The target is a SnoaL-like domain-containing protein from Hyphomicrobiales.

Target sequence: MFLQSAASCGKFWNYHRSSRLVAWRQMVKMMRSTEDVFEDHLRLRLDGDIEEDLRRNYAPDVILLTCNSNEAGHDAIRKSSLRLNDQMPEARFEFLSRQTRGQFALLIWRGTSPHFQAIDGADTFVIENGKIVFQSIHYRLLKPSVRQ

Starting minibinder sequence: MSLKEMLKRLELVLEAVEKGEPEDKSDGDDFSIKKNDDGTFDVAINDDAQIHKLTDGDYILAPRNDDGEFDQFKMTKEDMIEFLKEMIDYAKKQ

Computed backbone of the complex, before any changes:
Amino acid sequence: MFLQSAASCGKFWNYHRSSRLVAWRQMVKMMRSTEDVFEDHLRLRLDGDIEEDLRRNYAPDVILLTCNSNEAGHDAIRKSSLRLNDQMPEARFEFLSRQTRGQFALLIWRGTSPHFQAIDGADTFVIENGKIVFQSIHYRLLKPSVRQ
Amino acid sequence: MSLKEMLKRLELVLEAVEKGEPEDKSDGDDFSIKKNDDGTFDVAINDDAQIHKLTDGDYILAPRNDDGEFDQFKMTKEDMIEFLKEMIDYAKKQ
């Protein structure tokens, strides 16, 4: 369905050199490769910048499936991130394997923290039009080993 | 959508703009070319970008911006053809 939409709230430009760059950047953004989106996502999440990651890399209607979630939207991703942060405050994450093929991506990871450790972390992604449209997340939480 | 599918769509859109009077097309839920009675036509490339031929013969390119709204770039037919060809070339190199 076309939006009603030529009358929409966006900016209007007469096309010329500087507006060409704006148009180009918007169109190229939707043509980012799966690997480009995936690696940018990983970088931003390690930097702790979830809002920029959501803005740049996640479709507004992204589907999230986890053992705790069957939800859609950026808020689902925020909630999942907050859950992990609550489980593992001050966590250090290691990305053990990163794979892409076609529109699909896989991350194998683990995390350490003063409270829980996360082992066997696995995220899967589907990336379309330069955006993550599906993510699944699984990991096991372990208490730290008994100290000596 | 894969880059292969994006290339297919861009080539169809380039053909439509070059002809100026395309036939109706659709594919999946998010691609269409629809001809209007007044000699204009409207393209949805996907949910994030549209192209519109205007009654004056110029075109609007309307990509979705970071705020989720469609920006509008009015250009000549010749500029639209050049833009589409450059996008196709870019996509082929990815």

Every structure and outcome here comes from computational prediction, and no binding has been measured in an experiment.

## Trial 1: positions 70, 71, 72 and 90

F70Y+D71T+Q72K+Y90E scores below the starting design, which remains the running best. The pose shifts, and binder residues 70 to 72 lose their hydrogen bonds to the target's S8, K11 and W13. On the binder's second helix, the smaller, charged E90 still touches target W24 and M31 but no longer V28. Either loss could matter, and the four substitutions cannot be judged separately.

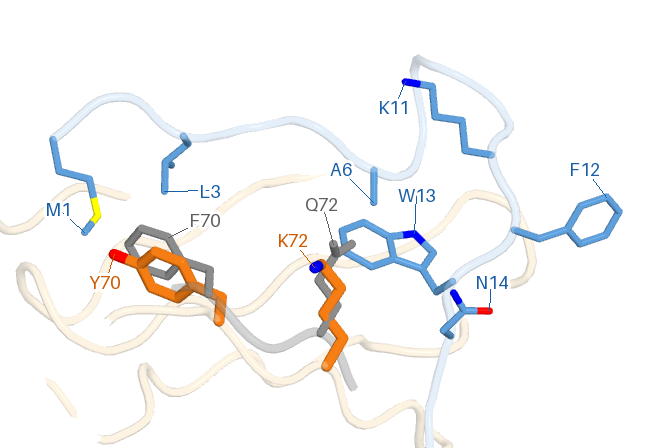
Q72K and F70Y near target L3, K11, F12 and W13, with old side chains in gray, new ones in orange and target residues in blue. These views use one predicted model apiece and draw its polar contacts as dashes; the text goes by what most predictions agree on, which may be fewer bonds.

## Trial 2: positions 66 and 87

With D66A+M87L, computed binding goes up, and this becomes the running best. Leucine at 87, on the binder's second helix, keeps methionine's contacts with target W24, M27 and M31, and its less flexible side chain may suit that hydrophobic surface. In a binder loop, A66 gives up salt bridges to target K29 and R55 and simply rests against R55. Binder D48 also gains a hydrogen bond to target N129. Whichever substitution helps, those salt bridges appear dispensable.

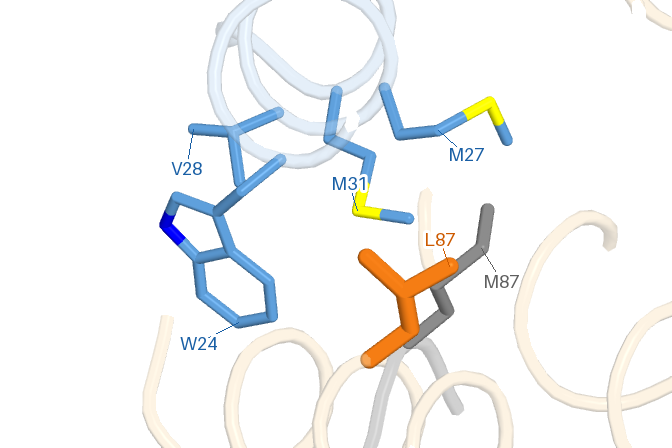
M87L beside target W24, M27, V28 and M31.

## Trial 3: positions 46, 49, 71 and 83

N46K+A49K+D71L+F83W scores far below the running best, and the prediction cannot place the binder reliably. Beforehand, binder N46 hydrogen-bonds to target N129, and binder D71 to target Q26 and the K11 backbone, bonds a leucine side chain cannot make. Lysine at 49 would bring a charge against target M27 and M30, while tryptophan might crowd the space that binder F83 fills. Any of these could contribute.

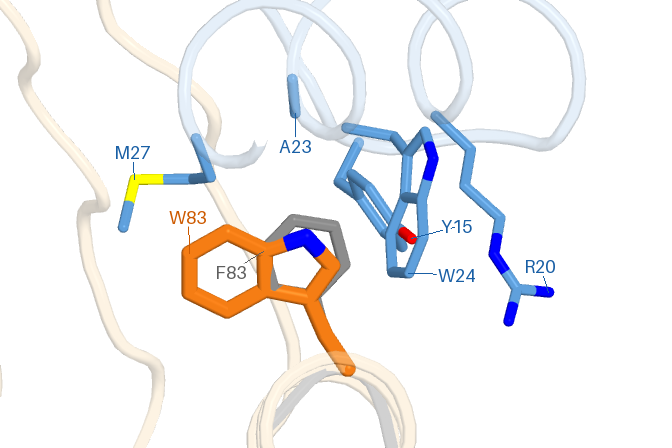
F83W laid onto the earlier pose, among target Y15, R20, A23, W24 and M27.

## Trial 4: positions 67, 69, 70 and 83

Computed binding drops sharply with D67N+E69F+F70N+F83N, leaving no dependable pose. Three substitutions rework the binder loop that runs past target P60, C9 and G10. The fourth puts a small polar amide where the binder's F83 ring lay against target Y15, A23, W24 and M27. Losing that hydrophobic packing is a plausible cause, though the loop changes may share the blame.

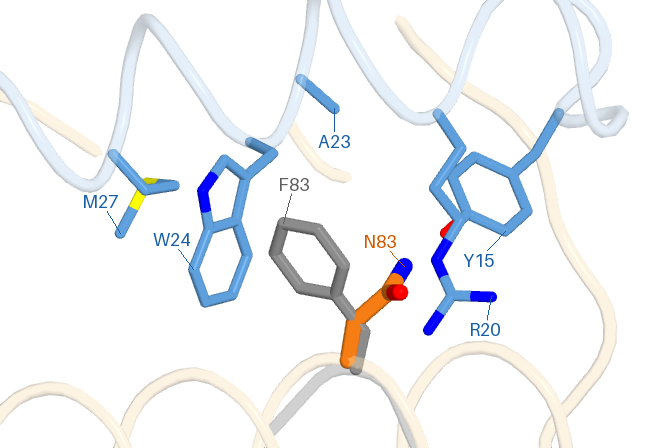
F83N superimposed on the earlier pose, with target Y15, A23, W24 and M27.

## Trial 5: positions 44, 64, 86 and 87

A44D+R64I+E86K+L87I also lands far below the running best, with no convincing complex. Binder E86 had formed a salt bridge with target R20, so lysine would set two positive charges side by side. Next door, isoleucine branches closer to the backbone than leucine and may fit differently against target W24, M27 and M31. Binder positions 44 and 64 had only grazed the target, which makes the helix substitutions likelier suspects.

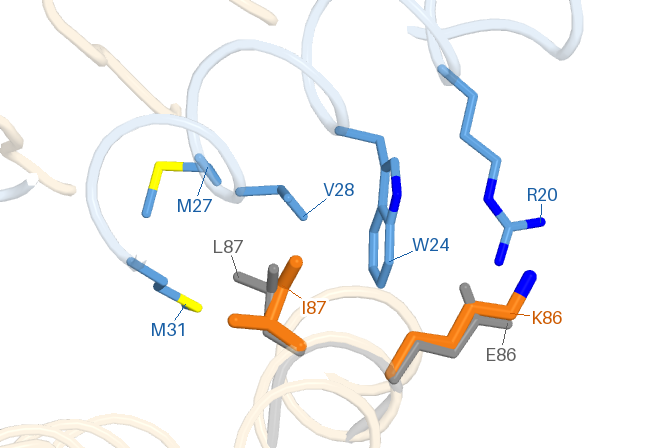
L87I and E86K placed on the earlier pose, near target R20, W24, M27 and M31.

## Trial 6: position 90

Y90W alone sends computed binding down. The larger ring at the end of the binder's second helix retains target W24, V28 and M31 and reaches R32 as well. However, binder L87 loses target M31, and binder N46 and D48 both lose their hydrogen bonds to target N129. The extra bulk seems to gain local contact at the expense of the fit elsewhere.

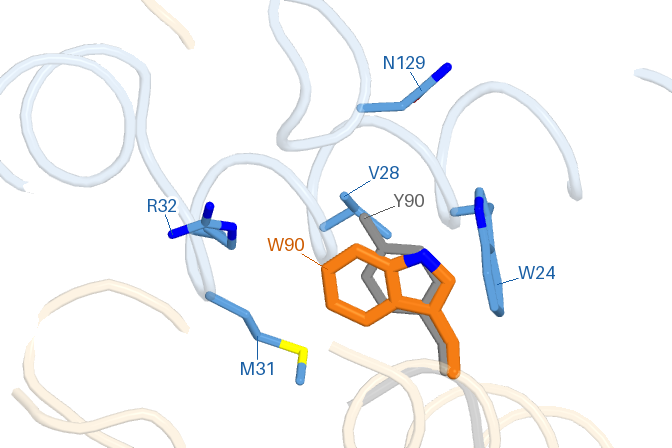
Y90W with target W24, V28, M31, R32 and N129, the old binder laid onto the new pose.

## Trial 7: positions 42, 63, 72 and 87

The D42T+P63L+Q72K+L87F variant scores below the running best. Binder L63 extends its reach from target Q26 to A23 and M27, and binder F87 adds target V28. Binder K72 preserves the backbone bonds to target K11 and W13, so lysine there need not break that pairing. Meanwhile, binder T42 lets go of target F2, and both bonds to target N129 disappear. As in trial 6, larger side chains coincide with losses farther away.

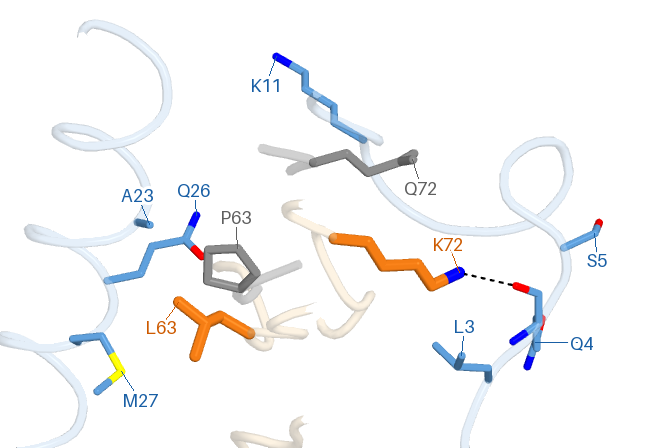
Q72K and P63L with target K11, A23, Q26 and M27.

## Trial 8: positions 10, 69, 70 and 82

L10W+E69K+F70L+E82D takes computed binding far down, and no pose is trustworthy. In the binder loop, E69 had touched target C9, while F70 bonded to target G10 through its backbone. Reversing the charge and removing the ring might unsettle this loop, or tryptophan might crowd the binder's first helix, where L10 just brushed target M31. Binder E82 had no consistent target contact to lose.

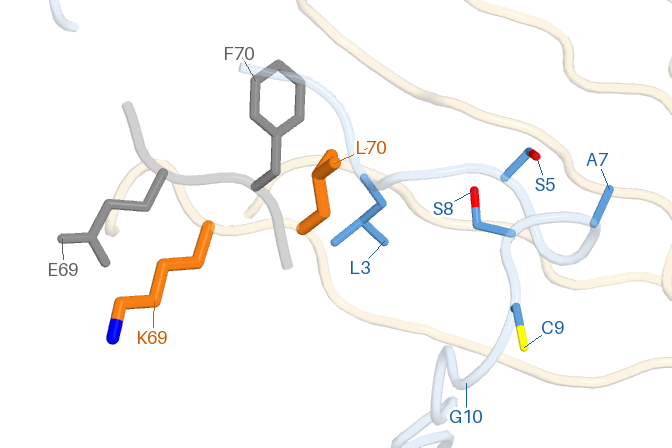
F70L and E69K beside target L3, S8, C9 and G10.

## Trial 9: positions 44, 69, 73 and 83

A44E+E69Q+F73I+F83M scores below the running best. The pose moves, and binder positions 44 and 69 end up without lasting target contacts. Binder I73 holds target S19 and A23 but loses W13 and V22, and binder M83 keeps only W24 of its four target partners. Hydrogen bonds to target K11 go too. Both replacements for phenylalanine are hydrophobic, which suggests that ring shape matters here as well as oiliness.

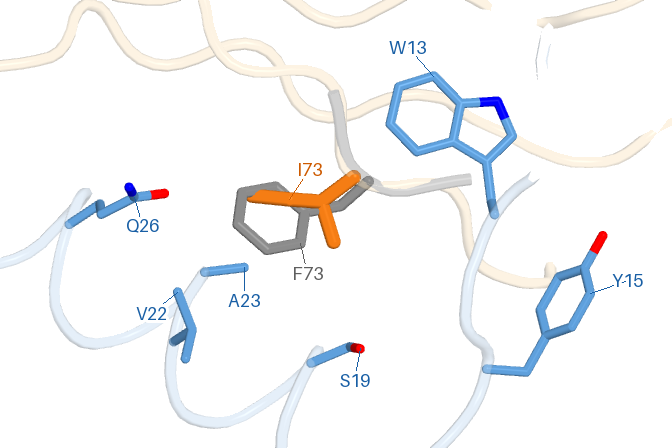
F73I among target W13, S19, V22 and A23.

## Trial 10: position 70

F70E leaves computed binding about level, and the running best stands. The backbone hydrogen bond from this binder loop position to target G10 is gone, and glutamate only skims target G10 and K11. In this design, neither the ring nor that bond appears essential.

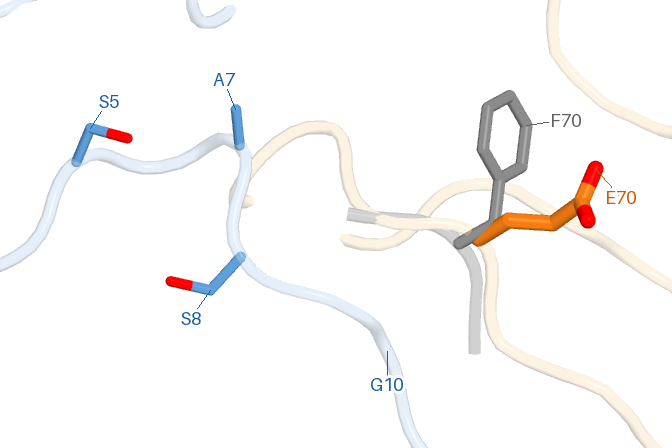
F70E near target S5, A7, S8 and G10.

## Trial 11: position 70 again

F70Y scores above the running best and takes its place. Tyrosine adds a hydroxyl to the ring and keeps the backbone bond to target G10. The one new contact is a salt bridge from binder R64 to target D61, so the benefit may be indirect, perhaps through how the loop sits. This substitution was also in trial 1, a reminder that a losing group can hide a useful member.

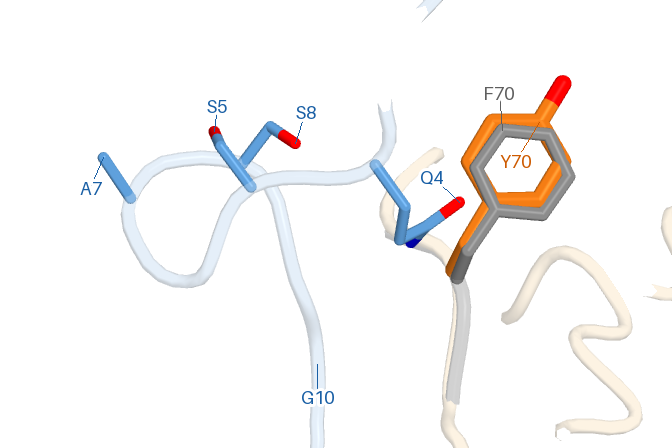
F70Y near target Q4, S5, S8 and G10.

## Trial 12: positions 10, 74, 83 and 87

Computed binding falls steeply with L10G+K74D+F83M+L87N, and the binder finds no reliable position. Binder F83 and L87 had together covered target W24 and M27, and polar asparagine is a poor chemical match for that patch. Glycine may weaken the binder's first helix. Aspartate, which tends to disfavor strands, replaces a binder lysine whose backbone paired with target W13 and Y15. The individual effects remain unresolved.

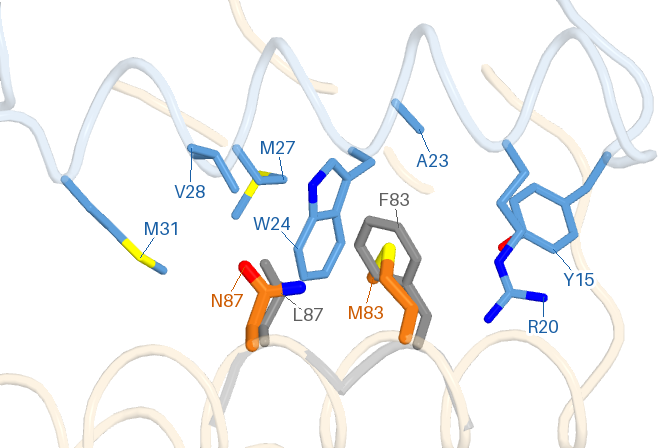
F83M and L87N overlaid on the earlier pose, with target Y15, W24, M27 and M31.

## Trial 13: positions 49, 54, 69 and 82

A49L+L54K+E69L+E82D raises computed binding, and all four substitutions carry forward into the running best. In the binder loop, L69 spreads across target S8, C9 and G10, where glutamate touched only C9. On a binder strand, L49 offers more hydrophobic surface to target M27 and M30, although binder L61 loses M27. Positions 54 and 82 stay clear of the target before and after. The two new leucines are the likeliest contributors, but neither is tested alone.

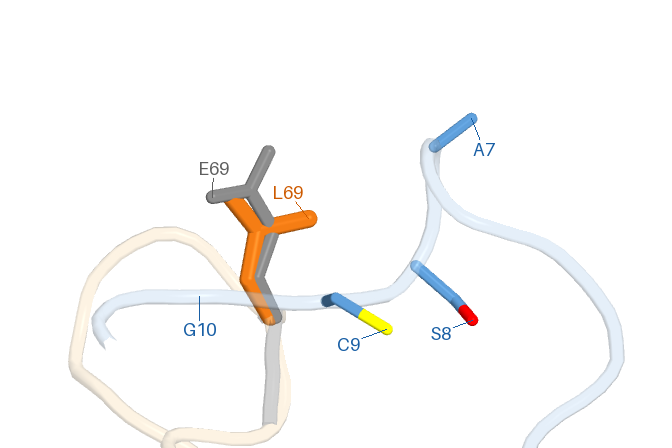
E69L alongside target A7, S8, C9 and G10.

## Trial 14: the tyrosine at 70

Y70H by itself scores far below the running best and yields no credible pose. By now, binder Y70 lies against target L3 and makes backbone bonds to target S8 and G10. The smaller, more polar histidine may not support that arrangement. Yet glutamate was tolerated in trial 10, so polarity alone cannot explain the result; the position may have become more demanding as the loop changed.

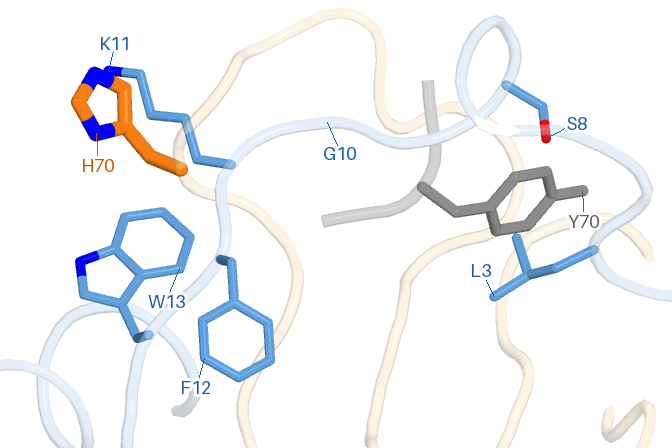
Y70H set onto the earlier pose, near target L3, S8, G10 and K11.

## Trial 15: positions 69 and 73

With L69A+F73Q, computed binding goes down by a large margin. Binder A69 no longer reaches target S8, C9 or G10. Binder Q73 trades a ring's packing against target W13, S19, V22 and A23 for hydrogen bonds to the backbone of target S19 and R20. The pose shifts, and binder M6 and L49 lose target M30. The new polar bonds seem poor compensation for the lost packing.

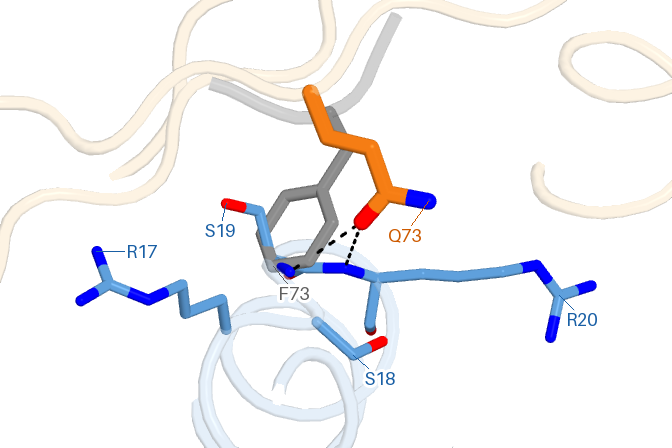
F73Q with target R17, S18, S19 and R20, the old binder superimposed on the new pose.

## Trial 16: positions 3, 10, 70 and 86

L3F+L10N+Y70N+E86D scores far below the running best, without a well-defined pose. The first two substitutions alter the binder's first helix where it meets target M31. Binder N70 lacks the ring that lay on target L3, and the shorter binder D86 may struggle to reach target R20. Given trial 14, position 70 is a reasonable suspect, though not a proven one.

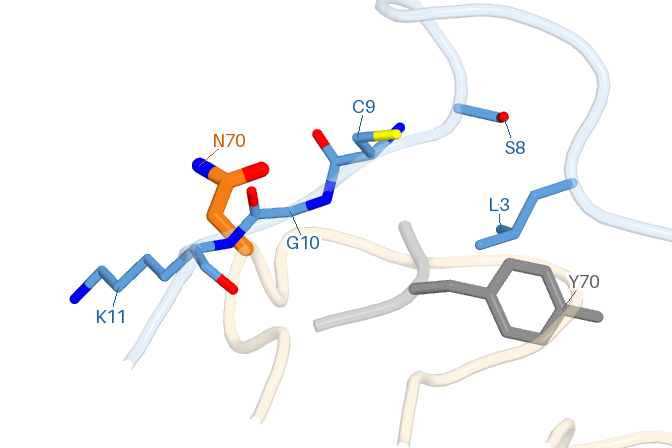
Y70N mapped onto the earlier pose, near target L3, S8, C9 and G10.

## Trial 17: position 46

N46W brings a large fall in computed binding. On the binder's third strand, asparagine had hydrogen-bonded to target N129. Tryptophan touches target A59, N129 and V133 but loses that bond. Binder D48 also loses its bond to N129, binder R64 its salt bridge to target D61, and binder A66 its contact with target R55. A bulky ring appears to disrupt this polar edge despite making new contacts.

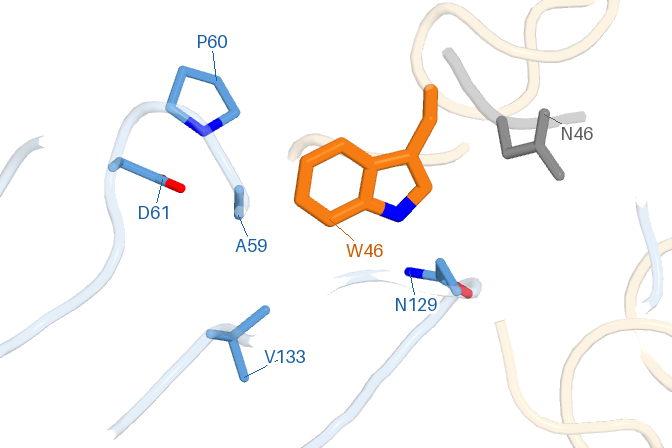
N46W with target A59, D61, N129 and V133, the old binder overlaid on the new pose.

## What this target wants

The best design overall comes from trial 13 and carries A49L+L54K+D66A+E69L+F70Y+E82D+M87L. It scores far above the start, with a confidently predicted interface.

Final sequence: MSLKEMLKRLELVLEAVEKGEPEDKSDGDDFSIKKNDDGTFDVAINDDLQIHKKTDGDYILAPRNADGLYDQFKMTKEDMIDFLKELIDYAKKQ

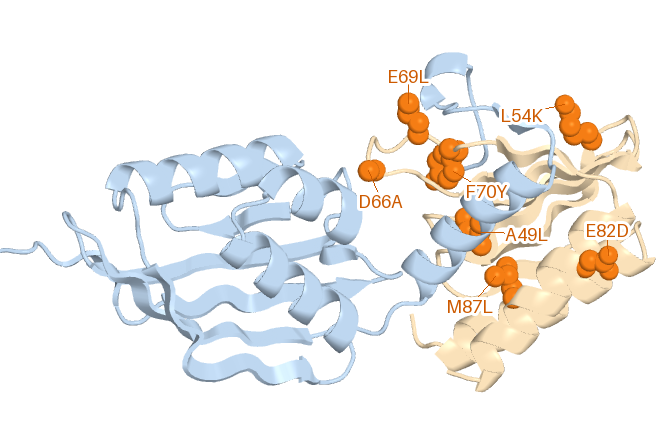
The final complex, with the target in pale blue, the binder in pale orange and side chains that differ from the start as orange spheres.

The predictions favor well-fitted hydrophobic cover for the target helix bearing W24, M27, M30 and M31. The binder supplies phenylalanine at 83, leucines at 49 and 87, and tyrosine at 90, with E86 pairing with target R20 alongside.

They also favor backbone pairing between binder residues 70 to 74 and the target stretch from S8 to Y15, supported by leucine at 69, tyrosine at 70 and phenylalanine at 73. At the polar edge, the preferred designs keep small hydrogen-bonding side chains at binder 46 and 48 for target N129, and the final one links binder R64 to target D61.

The predictions argue against tryptophan at binder 46 or 90, and histidine at 70 in the final loop. Less directly, since these changes came in groups, they discourage removing the rings at 73 and 83, putting polar residues on the hydrophobic patch, or facing target R20 with a positive charge. Extra bulk is best avoided when it costs the hydrogen bonds elsewhere in the interface.